Student: What is the target, and where does the binder sit on it?

Tutor: It is an Rsd/AlgQ family anti-sigma factor from Gammaproteobacteria. The site is a mostly helical surface that mixes aromatic and aliphatic side chains with many acidic ones. All structures and binding effects here are computed predictions, not laboratory measurements.

Student: The target sequence is: MQSGSDAAAQAVPVERRARSQQDIGKLVDSRNETLALLSDLALKQPFKTDHDTQVLLQNFCESLIDYTASAHFQLYRHIDEDKERREPVQKIAGEIYPRISDITQSILDFNDKYDCEDHCTDLAQLAQDLSRLGELLADRIELEDRLIQVMCAPRTF

The starting design, a 64-residue minibinder with a leading loop and two helices, is: PPRYGKHSRRTYLGIRDLLREQFQVEKYYFPRDDAAGGAELAELQAEFFAIVREAIAEYERLLA

Backbone model:
């Protein structure tokens, strides 16, 4: 009874937990990088069309997209792989996805406006747009964390 | 290791375009709160996740 299959069976739960923790860690890291860039950019006020501001704005725009995609696809992958949590996920999806979709549209709209590489010439509304985006990101993070909580909670019946 | 948002411009634009496409598909297939019959809801979810699974594969190809 103590064959290699027993060792493999014992390793599967540990490997799956390790991958899940690694994925969440990468998501949190990407989130923190985006928030740090947002903060760094906000500290550049009053905004000028200088090189440092253009570079920071470009890095923020790219980090924002990278975080949003990573969060989106990593969370969906976990939901798809854990079919036993389908019903709780469906309930949460109905509550949060309309808001997540609105925030994603706002992120894409920000990117369309400010992803100018180093050629942005009109930064007059950037302070207001960053403040609004920061509020939206806080909302998104809260919704993401509710979903992550359901995905990672101990099973109950 | 964590990434510091350092994709090529082409990869970044590809990711952005994929997000935009997925967002449009998502609103079309989004599960309803009170869908009648569990079998109909299960079919809608399966179709949605099949599309999402393809999008995840494309996302991973863009990162390669």
């Amino acid at each position: 009874m103590q064959s290699g299959s027993d060792a493999a069976a014992q390793a599967v739960p540990v490997e799956r937990r390790a991958r899940s923790q690694q994925d969440i860690g990468k998501l949190v890291d990407s989130r923190n990088e985006t928030l740090a860039l947002l903060s760094d950019l906000a500290l550049k006020q009053p905004f000028k069309t200088d090189h440092d501001t253009q570079v920071l704005l470009q890095n923020f725009c790219e980090s924002l997209i990278d975080y949003t995609a990573s969060a989106h696809f990593q969370l969906y992958r976990h939901i798809d792989e854990d079919k036993e949590r389908r019903e709780p996920v469906q309930k949460i999806a109905g509550e949060i996805y309309p808001r997540i979709s609105d925030i994603t549209q706002s992120i894409l709209d920000f990117n369309d406006k400010y992803d100018c590489e180093d050629h942005c010439t009109d930064l007059a509304q950037l302070a207001q747009d960053l403040s609004r985006l920061g509020e939206l990101l806080a909302d998104r993070i809260e919704l993401e964390d509710r979903l992550i909580q359901v995905m990672c909670a101990p099973r109950t019946f | 290791p964590p990434r510091y948002g350092k994709h090529s411009r082409r990869t970044y634009l590809g990711i952005r375009d994929l997000l935009r496409e997925q967002f449009q598909v998502e609103k079309y297939y989004f599960p309803r709160d009170d869908a009648a019959g569990g079998a109909e809801l299960a079919e809608l979810q399966a179709e949605f996740f099949a599309i999402v699974r393809e999008a995840i594969a494309e996302y991973e190809r863009l990162l390669a």

Each round mutates the best design so far. If F23→L were made, would binding suffer?

Tutor: Yes, predicted binding suffers greatly. In the binder's first helix, F23 rests against target S101 and Q105. Leucine yields no reliable model of the complex, so contacts cannot explain the loss. The starting design stays.

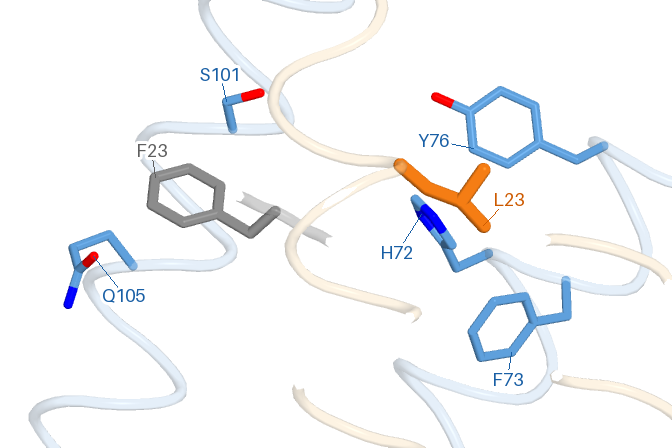
F23→L laid onto the earlier pose, with the old side chain gray, the new one orange, and target residues, including S101 and Q105, blue. In every panel, a dashed line is a polar contact in that particular model; a bond that most other predictions lack is treated as absent in the text.

Student: Is binding enhanced by P2→K with F49→W?

Tutor: Yes, it is predicted to be enhanced, and both mutations carry forward. In the loop, K2 makes a backbone hydrogen bond to target N59, where proline had no steady partner. In the second helix, W49 keeps phenylalanine's contacts with target Y76, I79 and D80, and its larger ring also reaches Q90. Binder P1 settles onto the target too, though a few contacts elsewhere go. Either mutation could be responsible.

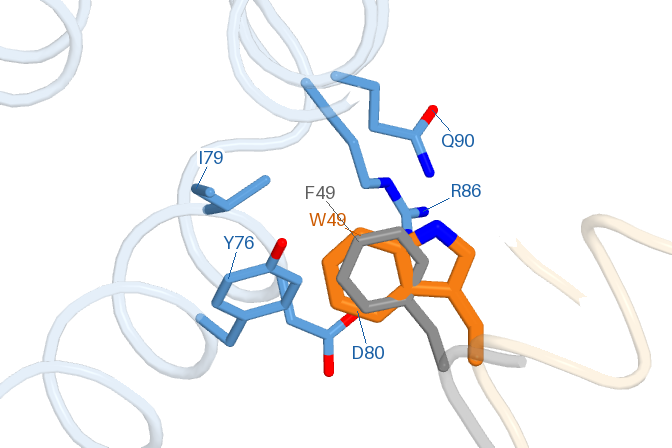
F49→W beside target Y76, I79, D80 and Q90.

Student: Against this new best, is R3→N with F30→T tighter or looser?

Tutor: Looser, by prediction. Loop residue R3 loses its salt bridge to target D118. In the first helix, F30 covers target A93, G94 and Y97, whereas threonine only grazes Y97. Both losses may matter.

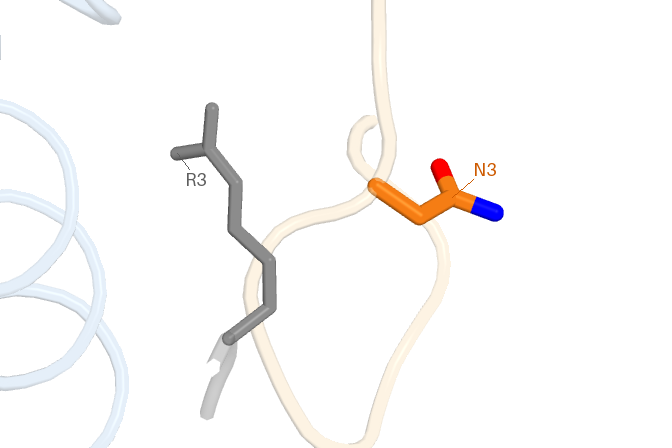
R3→N, with the old binder laid onto the new pose and no target residue near enough to draw.

Student: In what direction, if any, would A42→E move binding?

Tutor: Sharply downward, in the prediction. A42, in the second helix, has no lasting target contact, and the variant cannot be placed with confidence, so the cause is unclear.

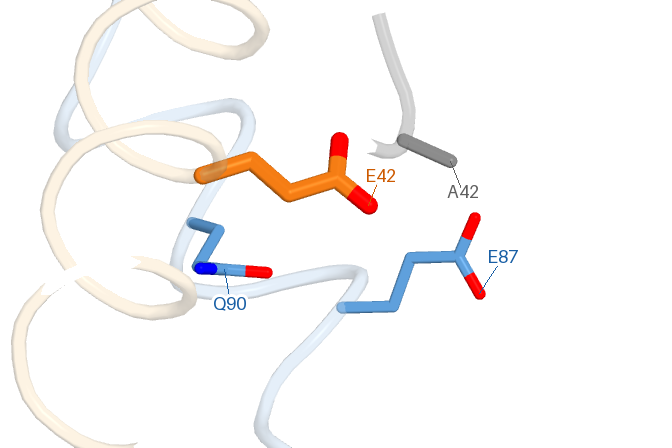
A42→E laid onto the earlier pose, near target E87 and Q90.

Student: Does K27→E make this a weaker binder?

Tutor: Yes, it is predicted to be far weaker. K27, in the first helix, only brushes target Y97. The mutation reverses its charge, but there is no dependable pose to show what that disturbs.

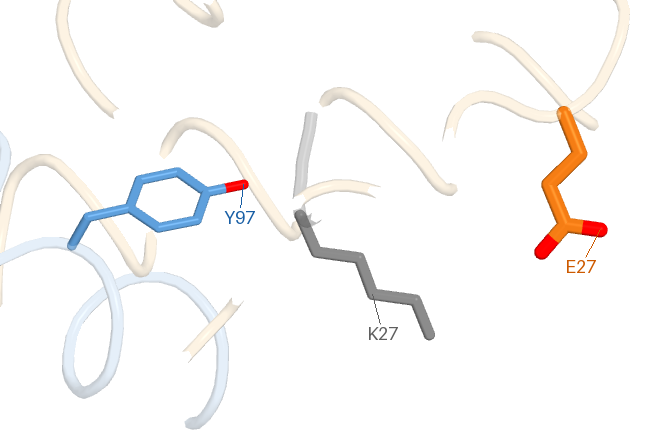
K27→E laid onto the earlier pose, near target Y97.

Student: Would binding suffer with K27→W instead?

Tutor: Yes, modelled binding suffers badly, again without a trustworthy pose. Since both an acid and a bulky aromatic fare poorly, lysine's charge or flexibility may matter.

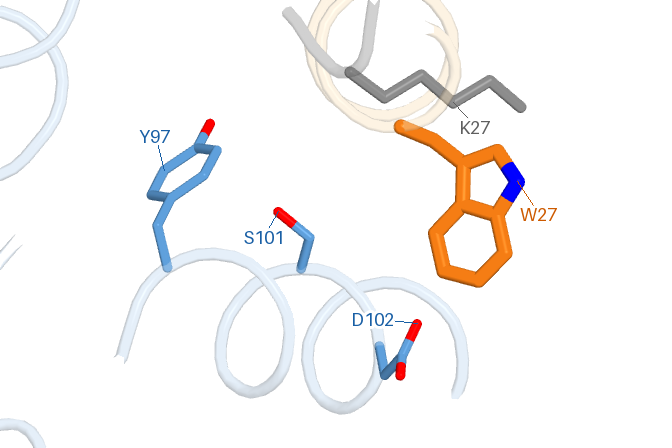
K27→W near target Y97, S101 and D102.

Student: Does Y12→A with I56→V enhance binding?

Tutor: No, predicted binding is diminished. Y12, in the first helix, lies against target E62, I65 and D115 and hydrogen-bonds to N111 and D115; alanine reaches only E62. In the second helix, valine keeps I56's contacts with target F73 and R77 but loses Y76. Both mutations shrink the interface, so neither takes sole blame.

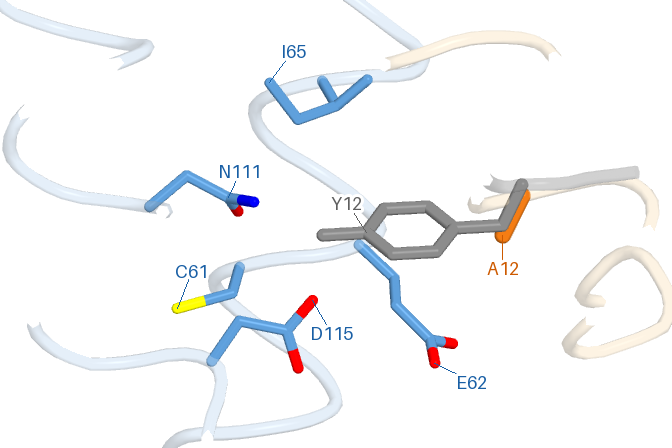
Y12→A among target E62, I65, N111 and D115.

Student: Is the L19→A variant tighter or looser than the best design so far?

Tutor: Far looser, as computed. L19, midway along the first helix, sits against target T68 and T104. The alanine variant has no convincing placement; perhaps a methyl group leaves too much of that space empty.

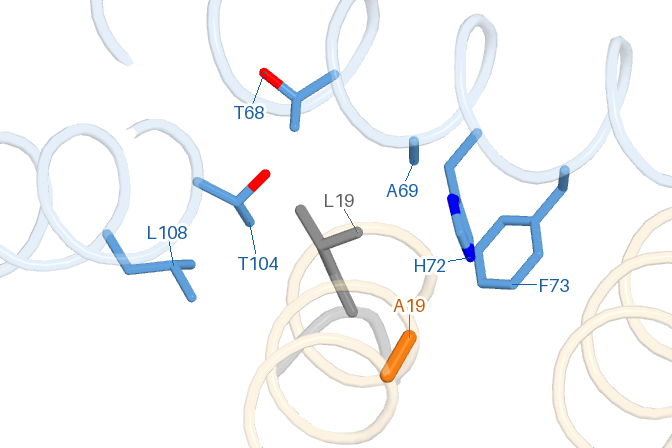
L19→A laid onto the earlier pose, near target T68, A69, H72 and T104.

Student: Which way would R3→N with Y12→N move binding?

Tutor: Downward, in the model. N12 still touches target E62 and I65, and hydrogen-bonds to D66 and the backbone of E62, but the bonds to N111 and D115 disappear. Binder R3's salt bridge and P1's packing go too. The new bonds apparently do not cover the combined cost.

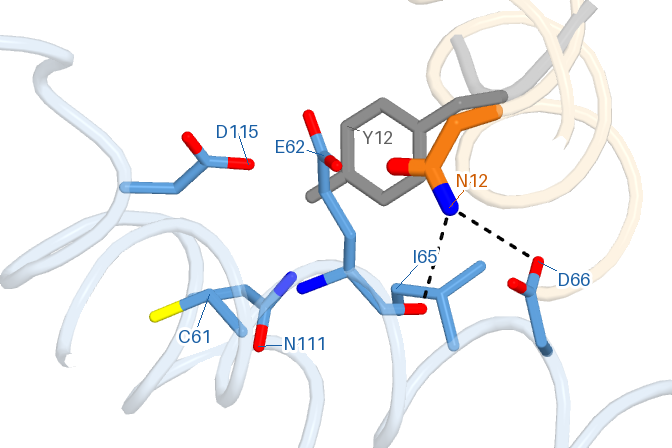
Y12→N among target E62, I65, D66, N111 and D115.

Student: Does F23→V weaken the binder?

Tutor: No, it is predicted to bind more strongly, so V23 joins K2 and W49 in the best design so far. Before this mutation, F23 touches target H72, Y97, I100, S101 and T104; valine touches T104 and Q105. Its binder neighbors adjust: L19 gains target H72, while Q22 and E26 gain target Y76. A compact, beta-branched side chain may let the helix seat better, though the contacts do not explain why leucine differs so much.

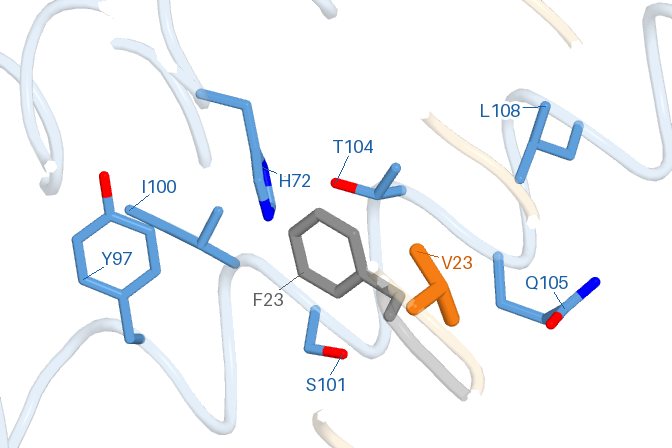
F23→V among target H72, Y97, S101, T104 and Q105.

Student: If W49→L were made next, would binding suffer?

Tutor: Yes, it is expected to suffer. Tryptophan spans target Y76, I79 and D80, while leucine scarcely reaches I79. Binder R32 gains a salt bridge to target D102, but that seems a poor trade for a broad aromatic surface.

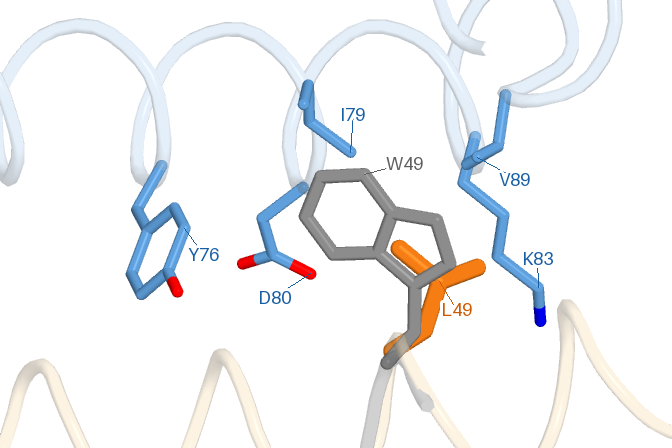
W49→L beside target Y76, I79 and D80.

Student: Is binding enhanced by E26→F with E60→D?

Tutor: No, it is greatly diminished in the prediction. E26, in the first helix, hydrogen-bonds to target H72, Y76 and S101. Phenylalanine touches them all but cannot make those bonds. In the second helix, D60 retains glutamate's salt bridge to target R77. That points toward position 26, though this round does not isolate it.

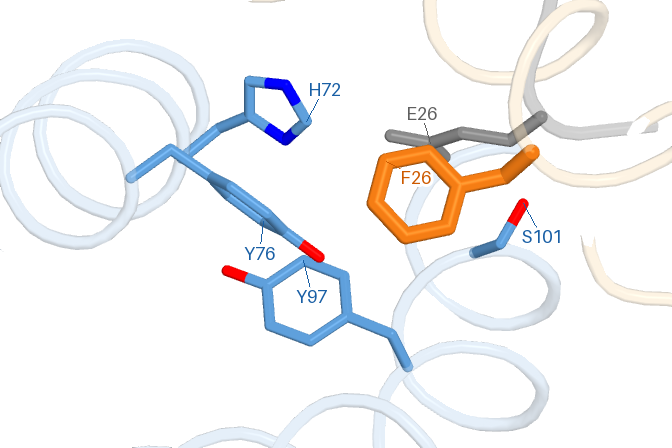
E26→F among target H72, Y76, Y97 and S101.

Student: Is E26→M, on its own, tighter or looser?

Tutor: Looser, as modelled. Methionine nestles against target H72, I100 and S101, but glutamate's hydrogen bonds are gone, as is the one from binder K27 to target Q105. Nonpolar packing seems an inadequate substitute among these polar groups.

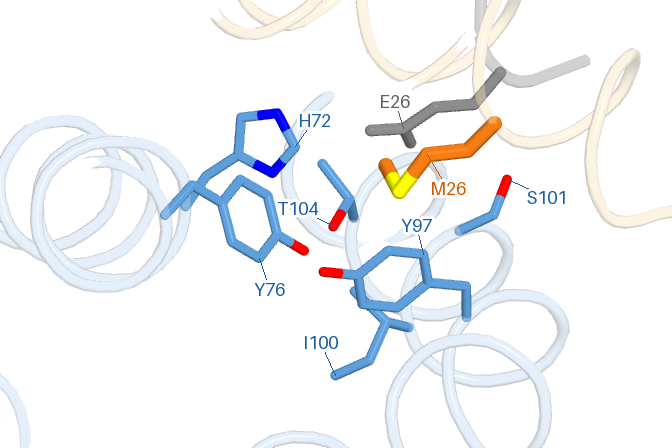
E26→M among target H72, Y76, I100 and S101.

Student: And in what direction would E26→R take binding?

Tutor: Downward, by prediction. Arginine touches target S101 and forms a salt bridge with D102, yet also gives up glutamate's hydrogen bonds. Together, the variants at 26 suggest that this spot prefers a hydrogen-bond acceptor.

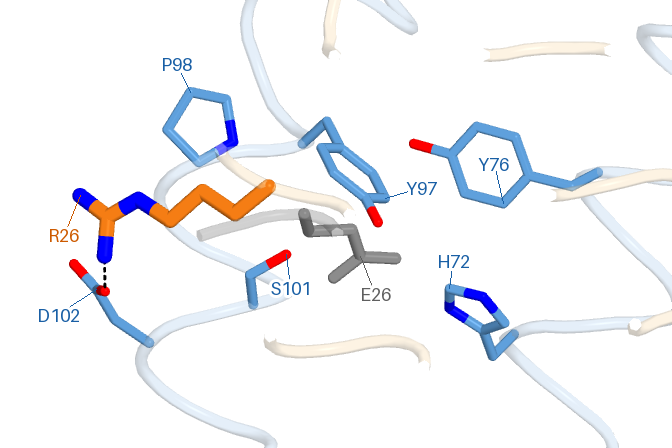
E26→R near target H72, Y76, S101 and D102.

Student: Does R20→L make a weaker binder?

Tutor: Yes, computed binding is much weaker. R20, in the first helix, leans on target L108 and pairs with D112. Leucine preserves the L108 contact but loses the salt bridge, which suggests that the charge is the valuable part.

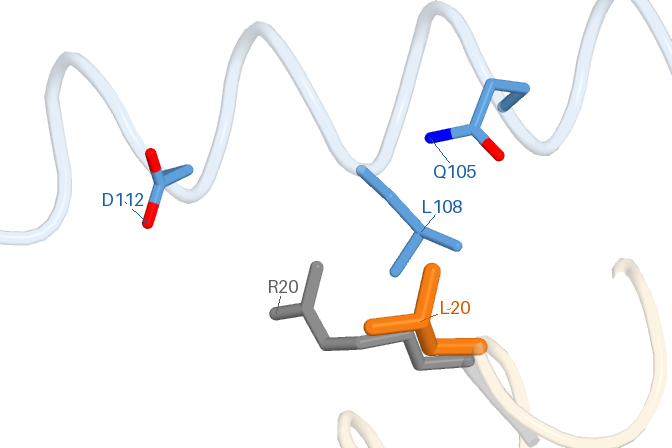
R20→L near target Q105, L108 and D112.

Student: Would binding suffer under R3→L with L19→F?

Tutor: Yes, severely, the prediction says. F19 keeps leucine's contacts and adds target F73 and L108. However, L3 loses the salt bridge to target D118, and binder Y4 and H7 lose their hydrogen bonds to target N59 and D66, respectively. A loosened loop, crowding by the ring, or both could outweigh the extra packing.

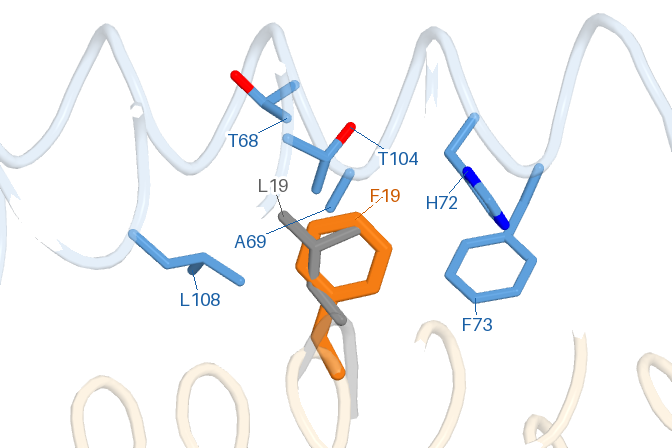
L19→F among target T68, H72, F73, T104 and L108.

Student: Does K6→I with E26→P enhance binding?

Tutor: No, expected binding falls steeply. Loop position 6 trades a salt bridge with target E33 for packing against I65 and D66. Proline at 26 holds no steady target contact and, lacking a backbone amide hydrogen, may distort the helix. Binder Y4 and H7 again lose hydrogen bonds. The two mutations' effects cannot be separated.

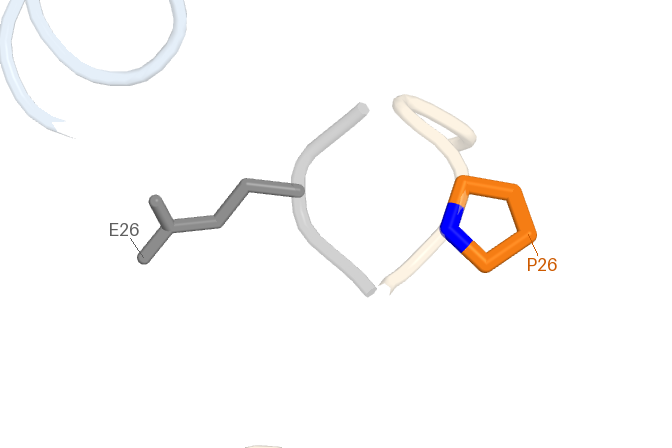
E26→P, with the old binder laid onto the new pose and no target residue near enough to draw.

Student: Is H7→R with Y59→F tighter or looser than the best design so far?

Tutor: Looser, in the model. In the loop, R7 replaces histidine's hydrogen bond to target D66 with a salt bridge. In the second helix, F59 still lies against target A69, S70 and F73, but lacks the hydroxyl to bond with the backbone of S70. That loss is a plausible cause, though the arginine may contribute.

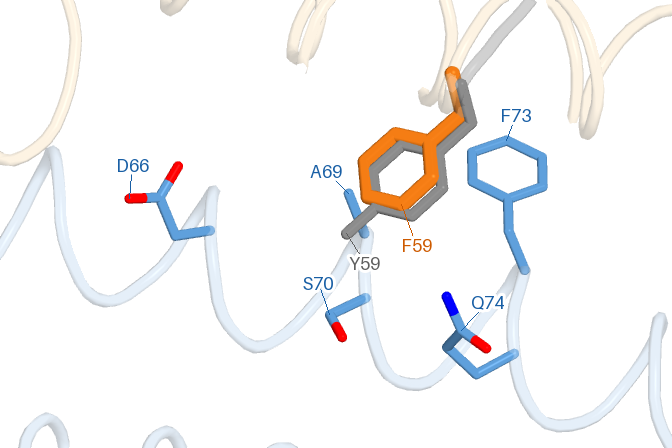
Y59→F beside target A69, S70 and F73.

Student: Which design comes out best overall?

Tutor: Its sequence is: PKRYGKHSRRTYLGIRDLLREQVQVEKYYFPRDDAAGGAELAELQAEFWAIVREAIAEYERLLA

It carries P2→K, F23→V and F49→W. It is predicted to bind far better than the start, and its interface is modelled with confidence.

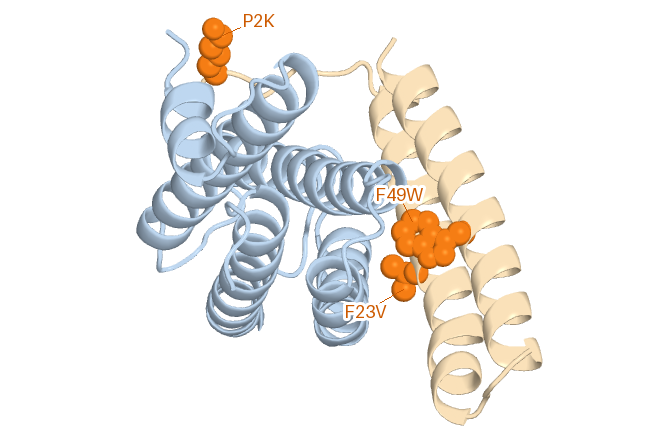
The whole final complex, with the target pale blue, the binder pale orange, and side chains that differ from the start as orange spheres.

Student: So what does this target want from a binder?

Tutor: The predictions favor nonpolar side chains sized to their places: leucine at 19 against target T68 and T104, compact valine at 23, and a broad aromatic at 49 over target Y76, I79 and D80. They also favor specific polar partners: arginine at 20 for target D112, and glutamate at 26 for target H72, Y76 and S101.

Paired mutations give less certain support to binder Y12, F30, I56 and Y59, and to a loop held by K2's backbone and by R3, K6 and H7 facing target acids.

The predictions argue against trading hydrogen bonds or salt bridges for packing alone, shrinking 19 or 49, or putting leucine at 23. They also disfavor glutamate or tryptophan at 27 and glutamate at 42, so a position with little apparent contact is not necessarily free to change.